# Antibody swaps at the acidic face of plastocyanin B

The surface covered by this antibody Fv joins an acidic loop and its neighboring short helix to a largely uncharged patch of proline, glutamine, glycine and tyrosine. It belongs to the plastocyanin-like domain of chloroplastic plastocyanin B from Populus nigra. All structures here are predicted, and every binding outcome is computed from them rather than measured.

Target: VDVLLGADDGSLAFVPSEFSVPAGEKIVFKNNAGFPHNVLFDEDAVPSGVDVSKISMSEEDLLNAKGETFEVALSDKGEYTFYCSPHQGAGMVGKVIVN

Starting Fv: VH: EVQLVESGGGLVQPGGSLRLSCAASGFDFDKSRMNWVRQAPGKGLEWVGEIKSQARSYTTHYAESVKGRFTISRDDSKNSLYLQMNSLKTEDTAVYYCARLRRPRLGRGLRRRVFDPWGQGTTVTVSS VL: DIVMTQTPLSLSVTPGQPASISCKSSQSVENRFGFIYLNWVLQKPGQSPQRLIYEASIRASGVPDRFSGSGSGTDFTLKISRVEAEDVGVYYCMQQRSLPTFGQGTKLEIK

Predicted starting complex, target first:
């Protein structure tokens, strides 16, 4: 599943911002517009047993150029909330449901 | 209803040990960051330490005044938070509160975390 | 540690009159992205502390609109436009940019 970091119109958003994937399927976050961006999972909103440090970029890591990617596969079923740290106050937040 | 109830306070001599408990209900304790905050008689609030959830590997941090003497732990199966206090000093005399650190639900973005709720407190007296 | 300094430490106010409390931090409590980690907490007589204002200016649920917060960087203010009897208690600012620290508290009384 491919997810854009920043919409084509420059909006600070994940595109799509909500989606489903099978467990273990690779999610590719691709830097598109309005960077810098990163991808962190919200510890308050992940399935029990998930260690968010193992699926998140570090707060200091940023994707600064168009086309840079961050890839992750989520094995535990359930609902995950993720966000872009610099743009979390602007509502750059997404949700993935792992089946 | 969200509740935090502290227990285990009492009178102890300097150099002694005491273990406090905080029973949680009405929220997903296993996904919450938990904290201890204390208040000496007639004084202000002082943060003691935190323990994060399993999603952050139960990482702990402590105020310098208690580091090495106090240990925070949790048992998610019992919805319980603990504070083990060793090598107690008279300046540790205080009401001890547990508190949940959470994001308020407002707007579309993620909010900064806030202590909510606080428990009712349990009193520790360290006196020779 | 970031030191939080409140002024005044005690305030006696006639009902219906305004009150203002200053909070200054030894370092910025605002991060490089502009997020503000400054909270106000109220402890009413005989009660546990309760949330009042977060992110310097956002009222917690149930807090009357006579309470307002402002400030940035290192300088913050809590204002009560018209003090009521139920506002009595000790007001603390606190920061969470780093390991949490509290101001000394400001005791608000009614004269």
């Amino acid at each position: 599943v491919d997810v854009l970091l920043g919409a084509d119109d420059g909006s600070l958003a994940f595109v799509p911002s909500e989606f489903s994937v099978p467990a273990g399927e690779k999610i590719v976050f691709k830097n598109n517009a309005g960077f810098p961006h990163n991808v962190l999972f919200d510890e308050d909103a992940v399935p029990s047993g998930v260690d968010v440090s193992k699926i998140s970029m570090s707060e200091e890591d940023l994707l600064n150029a168009k086309g840079e990617t961050f890839e992750v596969a989520l094995s535990d079923k359930g609902e995950y909330t993720f966000y872009c740290s610099p743009h979390q106050g602007a509502g750059m937040v997404g949700k993935v449901i792992v089946n | 209803e969200v509740q935090l109830v502290e227990s285990g306070g009492g009178l102890v001599q300097p150099g002694g040990s005491l273990r406090l408990s905080c029973a949680a209900s009405g929220f997903d304790f296993d996904k919450s960051r938990m904290n201890w905050v204390r208040q000496a008689p007639g004084k202000g609030l002082e943060w003691v330490g935190e323990i994060k959830s399993q999603a952050r590997s139960y990482t702990t941090h402590y105020a310098e005044s208690v580091k090495g003497r106090f240990t925070i732990s949790r048992d998610d199966s019992k919805n319980s938070l603990y504070l083990q206090m060793n090598s107690l000093k008279t300046e540790d005399t205080a009401v001890y509160y547990c508190a949940r650190l959470r994001r308020p639900r407002l707007g579309r973005g993620l909010r900064r975390r806030v202590f909510d709720p606080w428990g009712q407190g349990t009193t520790v007296t360290v006196s020779s | 540690d970031i030191v939080m300094t409140q002024t005044p430490l005690s305030l006696s106010v006639t009902p219906g009159q305004p009150a203002s409390i200053s909070c200054k931090s030894s370092q910025s409590v605002e991060n490089r992205f502009g997020f503000i980690y400054l909270n106000w907490v109220l402890q009413k007589p005989g009660q546990s502390p309760q949330r009042l204002i977060y992110e310097a200016s956002i009222r917690a649920s149930g807090v009357p609109d006579r309470f307002s917060g402002s400030g940035s960087g290192t300088d913050f203010t809590l204002k009560i436009s018209r003090v009521e009897a139920e506002d009595v208690g000790v007001y603390y600012c606190m920061q969470q940019r780093s390991l949490p620290t509290f101001g000394q508290g400001t005791k608000l009384e009614i004269k």

Numbering is sequential along each chain. Antibody residues are prefixed VH or VL, and unprefixed residues belong to the target. Each trial is built on and compared with the parent sequence, meaning the best design up to that point.

## The VH loops across the site

Trial 1 makes the swap VH K52->R, and modelling suggests better binding. The lysine has no stable partner, whereas the arginine forms a salt bridge with E43, plausibly helped by its longer reach and broad guanidinium group. VH R33 loses its bridge to E43, and VH R113 its bridges to D42 and E43. The swap is carried forward.

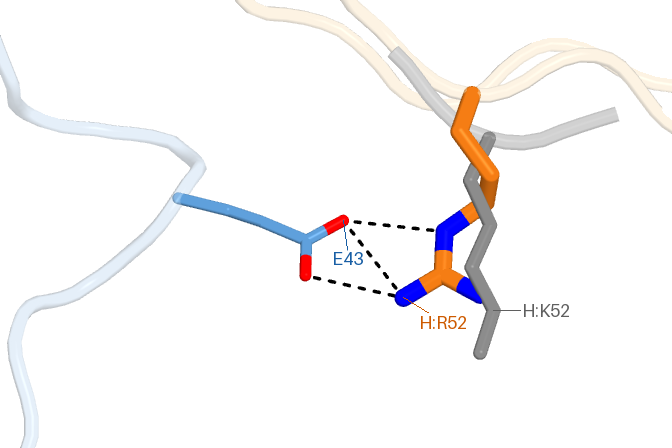
VH K52->R beside E43, with the old side chain gray, the new one orange and the target residue blue. These views use one predicted model apiece and draw its polar contacts as dashes; some don't hold up in repeat predictions, and the text doesn't count them.

In trial 2, VH D30->Q/VH A55->N is predicted to be a weaker binder than the parent sequence. VH Q30 keeps the hydrogen bond to S48. VH A55 rests against E43 and makes a backbone-to-backbone hydrogen bond with V52, while asparagine instead bonds to the backbone of E43, G49 and V50. VH Q54 and VH R56 also lose contacts, so the larger residue may displace CDR-H2, although neither swap is tested alone.

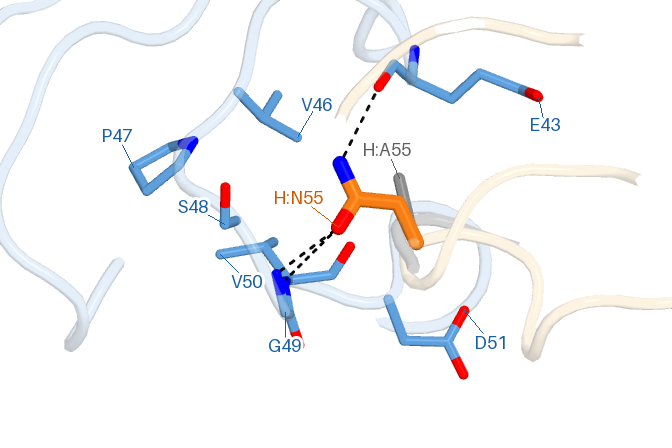
VH A55->N with E43 and the V46 to D51 segment.

Trial 3, VH G109->K/VL N31->D, has a computed affinity similar to that of the parent sequence. Lysine lies against G89 and A90, where glycine only skims the surface, and VL D31 loses a marginal contact with E59. Salt bridges appear elsewhere as VH K31 and VH Q54 lose contacts, perhaps an even exchange. Neither swap is kept.

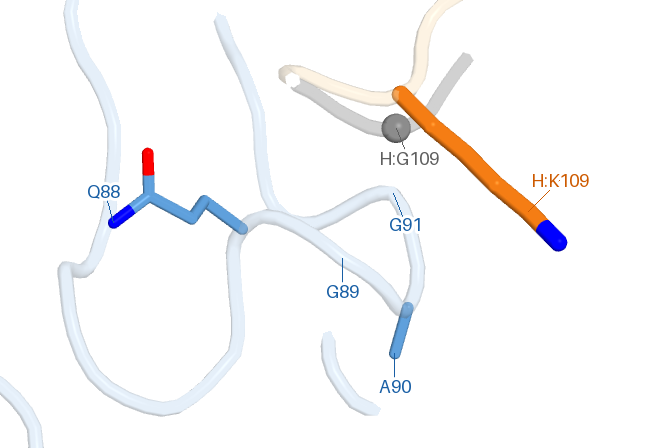
VH G109->K with Q88, G89, A90 and G91.

In trial 4, it would seem that VH R33->N leaves predicted affinity far lower. The arginine only grazes E43, yet without it the Fv cannot be placed reliably on the target. So faint a contact does not explain the loss; the arginine may supply useful charge or support neighboring loops.

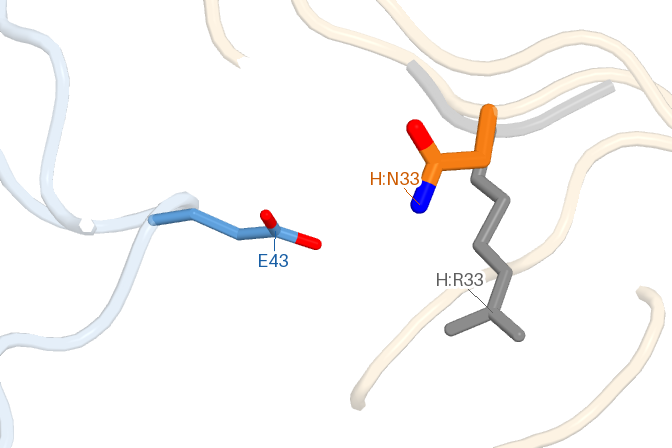
VH R33->N near E43, with the old binder laid onto the new pose.

In trial 5, one would expect VH Q54->R to bind about as tightly as the parent sequence. Arginine still lies against G49 but lacks the glutamine's hydrogen bond to its backbone, while VH R113 regains a bridge to E43. That hydrogen bond appears dispensable or compensated, and the swap is not kept.

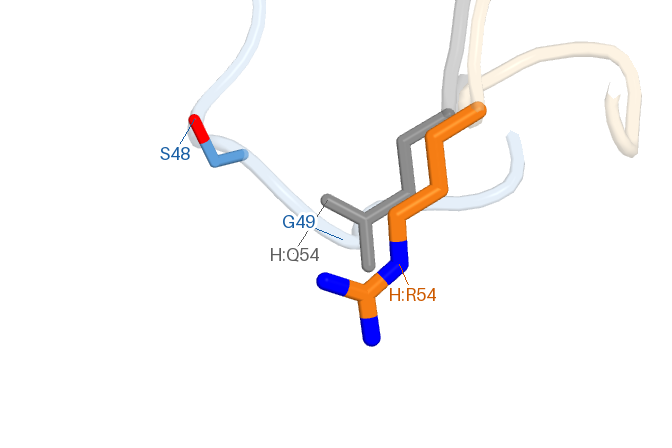
VH Q54->R beside S48 and G49.

Trial 6 sets VH G109->T against the parent sequence, and the two are computed to be equivalent. Threonine turns a glancing approach into packing against G89. VH R113 and VL R32 gain polar contacts and VH K31 leaves D44, with no evident net benefit, so glycine stays.

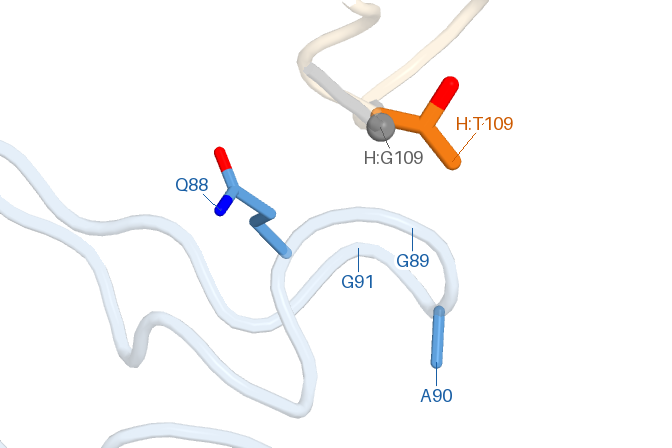
VH G109->T with the Q88 to G91 segment.

For trial 7, VH R52->N/VH R112->E, modelling suggests poorer binding. The short, neutral asparagine gives up the salt bridge to E43, and glutamate loses the arginine's hydrogen bond and packing with Q88. Together the swaps make the Fv less positive, which probably suits this acidic face badly, but their shares cannot be separated.

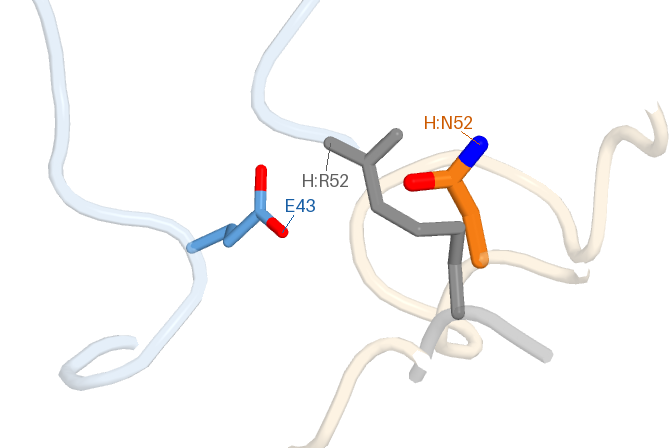
VH R52->N beside E43.

In trial 8, VH A55->S/VH R56->Y is predicted to be a much weaker binder than the parent sequence. The original pair holds E43 and V52 through packing, a backbone hydrogen bond and the arginine's salt bridge. The variant has no dependable modelled arrangement, so lost charge and added bulk are only possible causes.

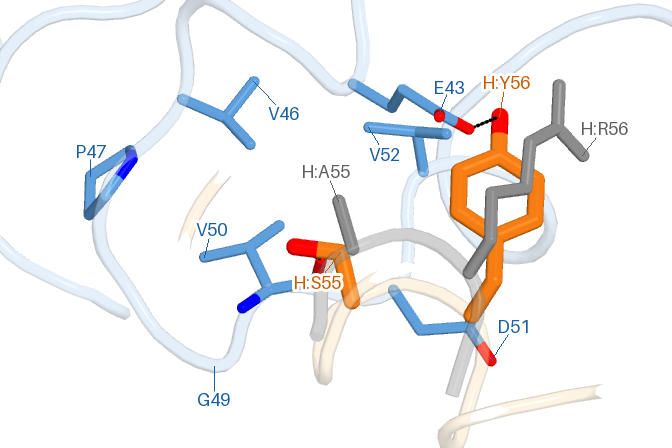
VH A55->S/VH R56->Y with E43, V52 and nearby loop residues.

## CDR-L1, CDR-H3 and the rim of the site

Trial 9, VL F35->Y, has a higher computed affinity than the parent sequence. Phenylalanine lies against S85, P86 and Q88. Tyrosine covers P86, Q88 and G89 and hydrogen bonds to their backbone, while VL F33 picks up S85. The hydroxyl apparently satisfies exposed backbone groups without sacrificing the ring's fit against proline. The swap is carried forward.

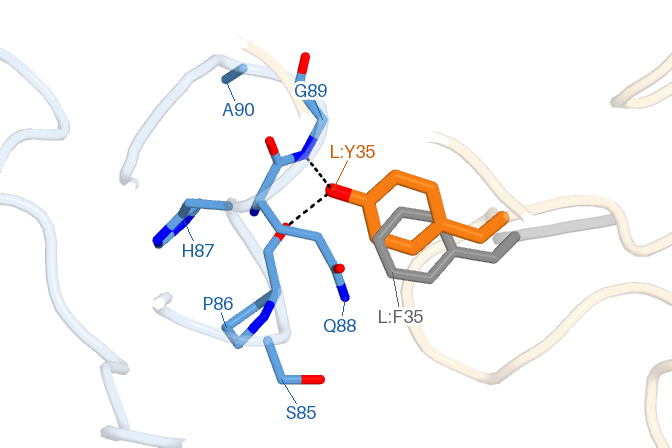
VL F35->Y with the S85 to A90 segment.

In trial 10, VH G109->A/VL F33->W appears to leave predicted affinity slightly higher. Alanine settles against G89, which glycine hardly reaches. Tryptophan keeps the contact with P86 and trades S85 for the more hydrophobic L62, and VH R103 gains a bridge to D42. Either swap could contribute, and both enter the parent sequence.

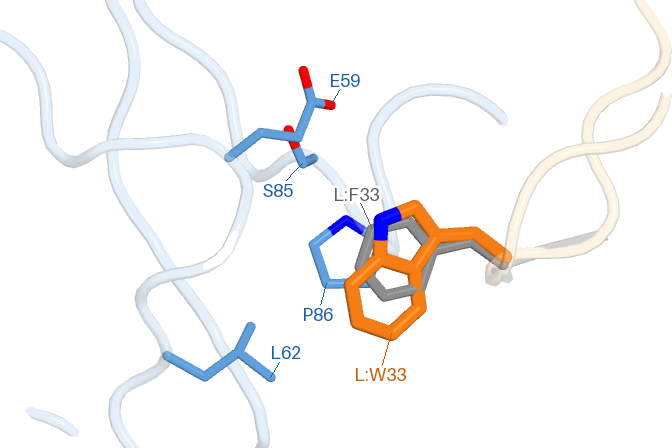
VL F33->W with E59, L62, S85 and P86.

In trial 11, VH S57->K is expected to bind just as tightly as the parent sequence. Lysine leans on D51, which serine only brushes, but forms no salt bridge with it. VL R32 gains a bridge to E60 while VH R103 loses its own to D42. The swap is set aside.

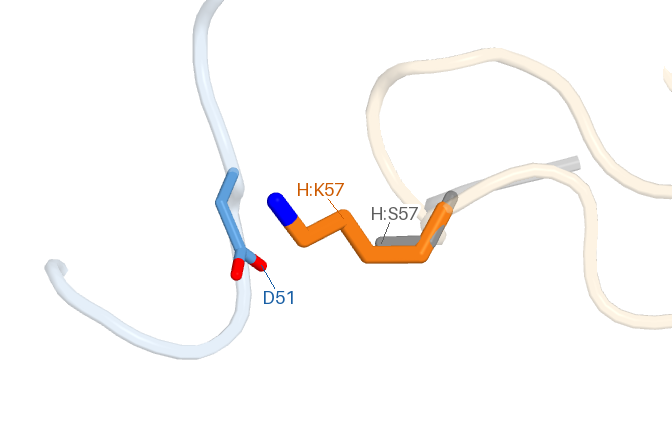
VH S57->K beside D51.

Trial 12 compares VH A109->G with the parent sequence, and the prediction is slightly worse. Removing the methyl group loosens the contact with G89, and VL W33 shifts from L62 to E59. This isolates a small benefit of alanine, perhaps from a snug fit or a stiffer loop. Touching G89 is evidently not enough, since lysine and threonine do so without gain in an earlier background.

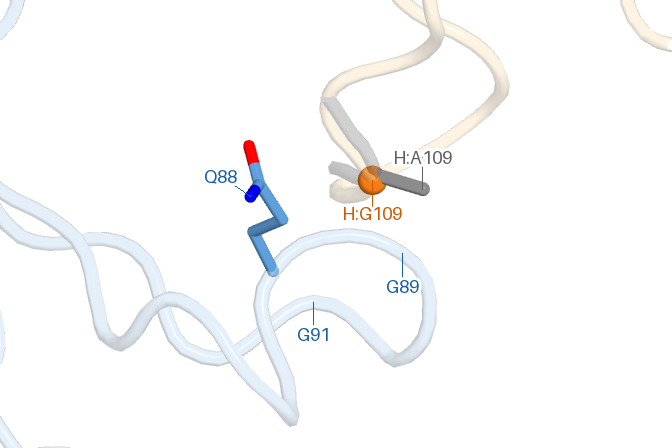
VH A109->G with Q88, G89 and G91.

For trial 13, VH R112->L, modelling suggests unchanged binding. Leucine loses the hydrogen bond and most of the contact with Q88, while VH R105 gains a bridge to D42 and VH R56 loses its bridge to E43. The arginine's hold on Q88 seems replaceable, though the parent sequence stays as it is.

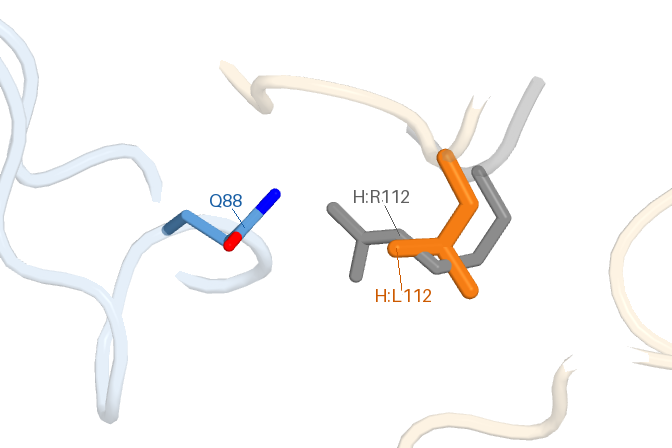
VH R112->L beside Q88.

In trial 14, VL Y35->E is predicted to be a weaker binder than the parent sequence. Glutamate hydrogen bonds to Q88 but loses the ring's packing and the bonds to the backbone of P86 and G89. A flexible acid seems a poor substitute for an aromatic ring here, and its charge may add a penalty.

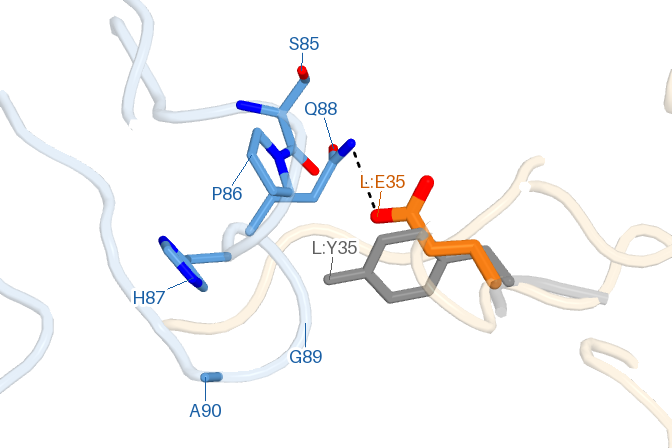
VL Y35->E with the S85 to A90 segment.

## VH contacts around Y83, Q88 and E43

Trial 15, VH R52->K/VH L110->H, has a far lower computed affinity than the parent sequence. VH R52 normally bridges to E43, while VH L110 nestles against Y83 and V93 and shares a backbone hydrogen bond with Q88. The variant yields no trustworthy complex. Polar histidine may suit the hydrophobic patch poorly, but this trial alone cannot assign the loss.

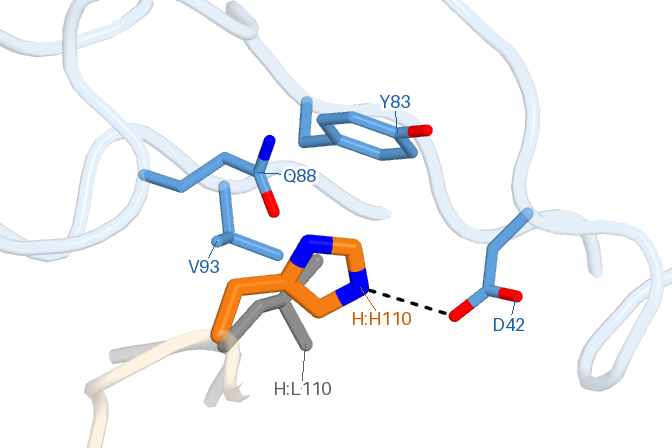
VH L110->H with D42, Y83, Q88 and V93.

In trial 16, it would seem that VH L110->S/VL R32->K leaves predicted affinity far lower. The placement of the Fv is again too uncertain to read new contacts. VL R32 only skirts E60 and L62, and lysine preserves its charge, so the likelier cause is losing the leucine from Y83 and V93.

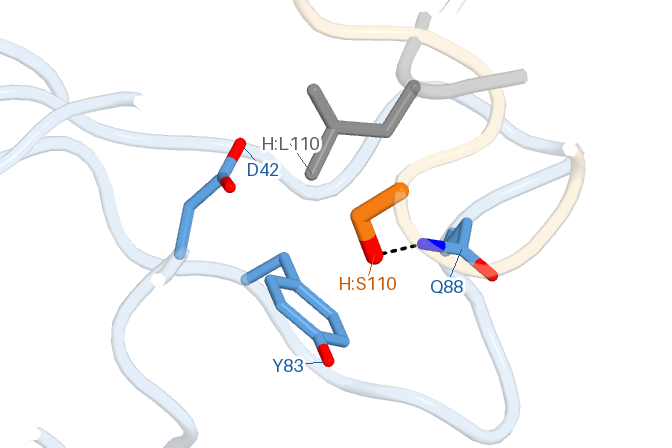
VH L110->S near D42, Y83 and Q88, with the old binder laid onto the new pose.

In trial 17, one would expect VH R52->K to bind about as tightly as the parent sequence. Lysine loses the bridge to E43, but VH R113 takes it up and VL R32 pairs with E60. The advantage of arginine in trial 1 thus seems to depend on background, and VH L110->H becomes the probable source of the loss in trial 15. Arginine is retained.

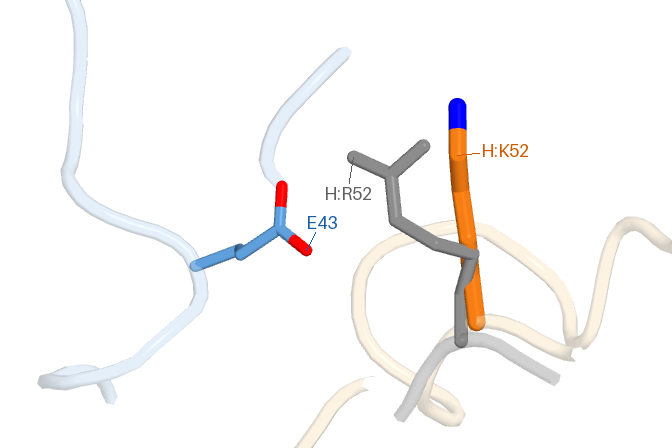
VH R52->K beside E43.

Trial 18 sets VH K31->H/VH A55->F against the parent sequence, and the prediction is far worse. Histidine leaves D44 to lie along V46, P47 and S48. Phenylalanine touches more of the loop than alanine but loses the backbone bond to V52, and VH R56 no longer rests on E43 and V52. The ring may wedge CDR-H2 out of place, although histidine could share responsibility.

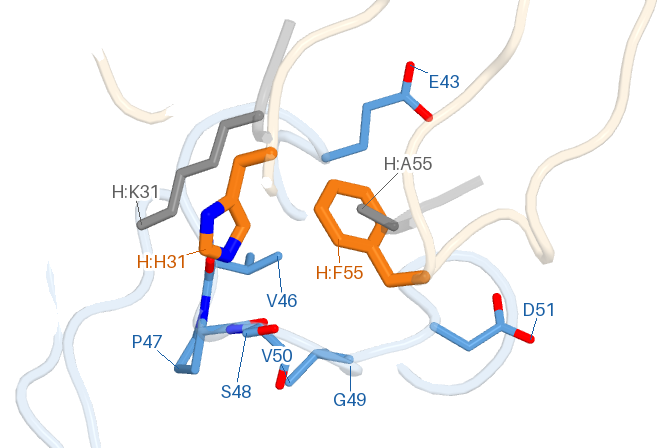
VH K31->H/VH A55->F with E43 and the V46 to D51 segment.

For trial 19, VH R112->T, modelling suggests unchanged binding. Threonine makes no lasting contact in place of the arginine's bond to Q88, and VH R103 loses its bridge to D42. As with leucine, the position appears tolerant, and the swap is not kept.

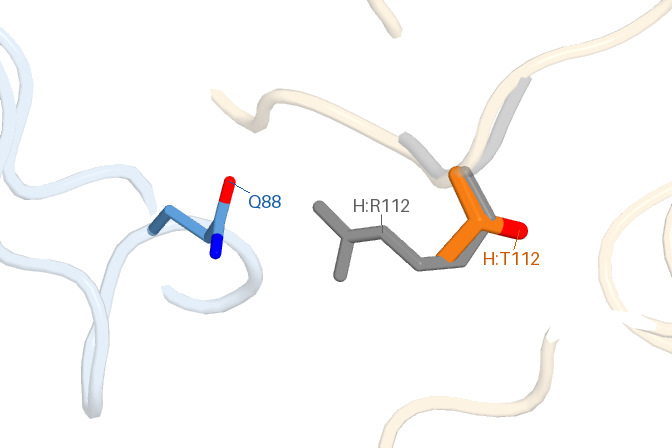
VH R112->T beside Q88.

## The whole interface

The best design is the one from trial 10. It carries VH K52->R/VH G109->A/VL F33->W/VL F35->Y and is predicted to bind far better than the starting Fv.

Final Fv: VH: EVQLVESGGGLVQPGGSLRLSCAASGFDFDKSRMNWVRQAPGKGLEWVGEIRSQARSYTTHYAESVKGRFTISRDDSKNSLYLQMNSLKTEDTAVYYCARLRRPRLGRALRRRVFDPWGQGTTVTVSS VL: DIVMTQTPLSLSVTPGQPASISCKSSQSVENRWGYIYLNWVLQKPGQSPQRLIYEASIRASGVPDRFSGSGSGTDFTLKISRVEAEDVGVYYCMQQRSLPTFGQGTKLEIK

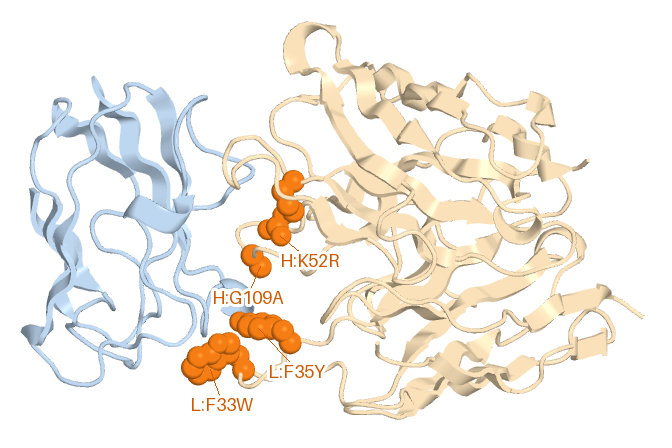
The final complex, with the target pale blue, the binder pale orange and side chains that differ from the start as orange spheres.

On the uncharged patch, the predictions favor a hydrophobic leucine at VH 110 against Y83 and V93, and a tyrosine at VL 35 that both covers P86 and bonds to the nearby backbone. Alanine at VH 109 adds a little over glycine. Tryptophan at VL 33 fits against L62 and P86, though its own benefit is not isolated.

Around D42, E43 and D44, they favor positive side chains, with arginine at VH 33 and probably VH 56, and at VH 52 in some backgrounds. VH R103 and VH R113 also supply salt bridges but are not varied. A small alanine at VH 55 appears to let CDR-H2 meet the backbone of V52. VH 54, VH 57 and VH 112 tolerate the single swaps tried.

The predictions disfavor stripping positive charge from around E43 and putting an acid at VL 35. On the evidence of paired swaps, they also disfavor polar residues at VH 110 and larger ones at VH 55, even where the larger side chain touches more of the target.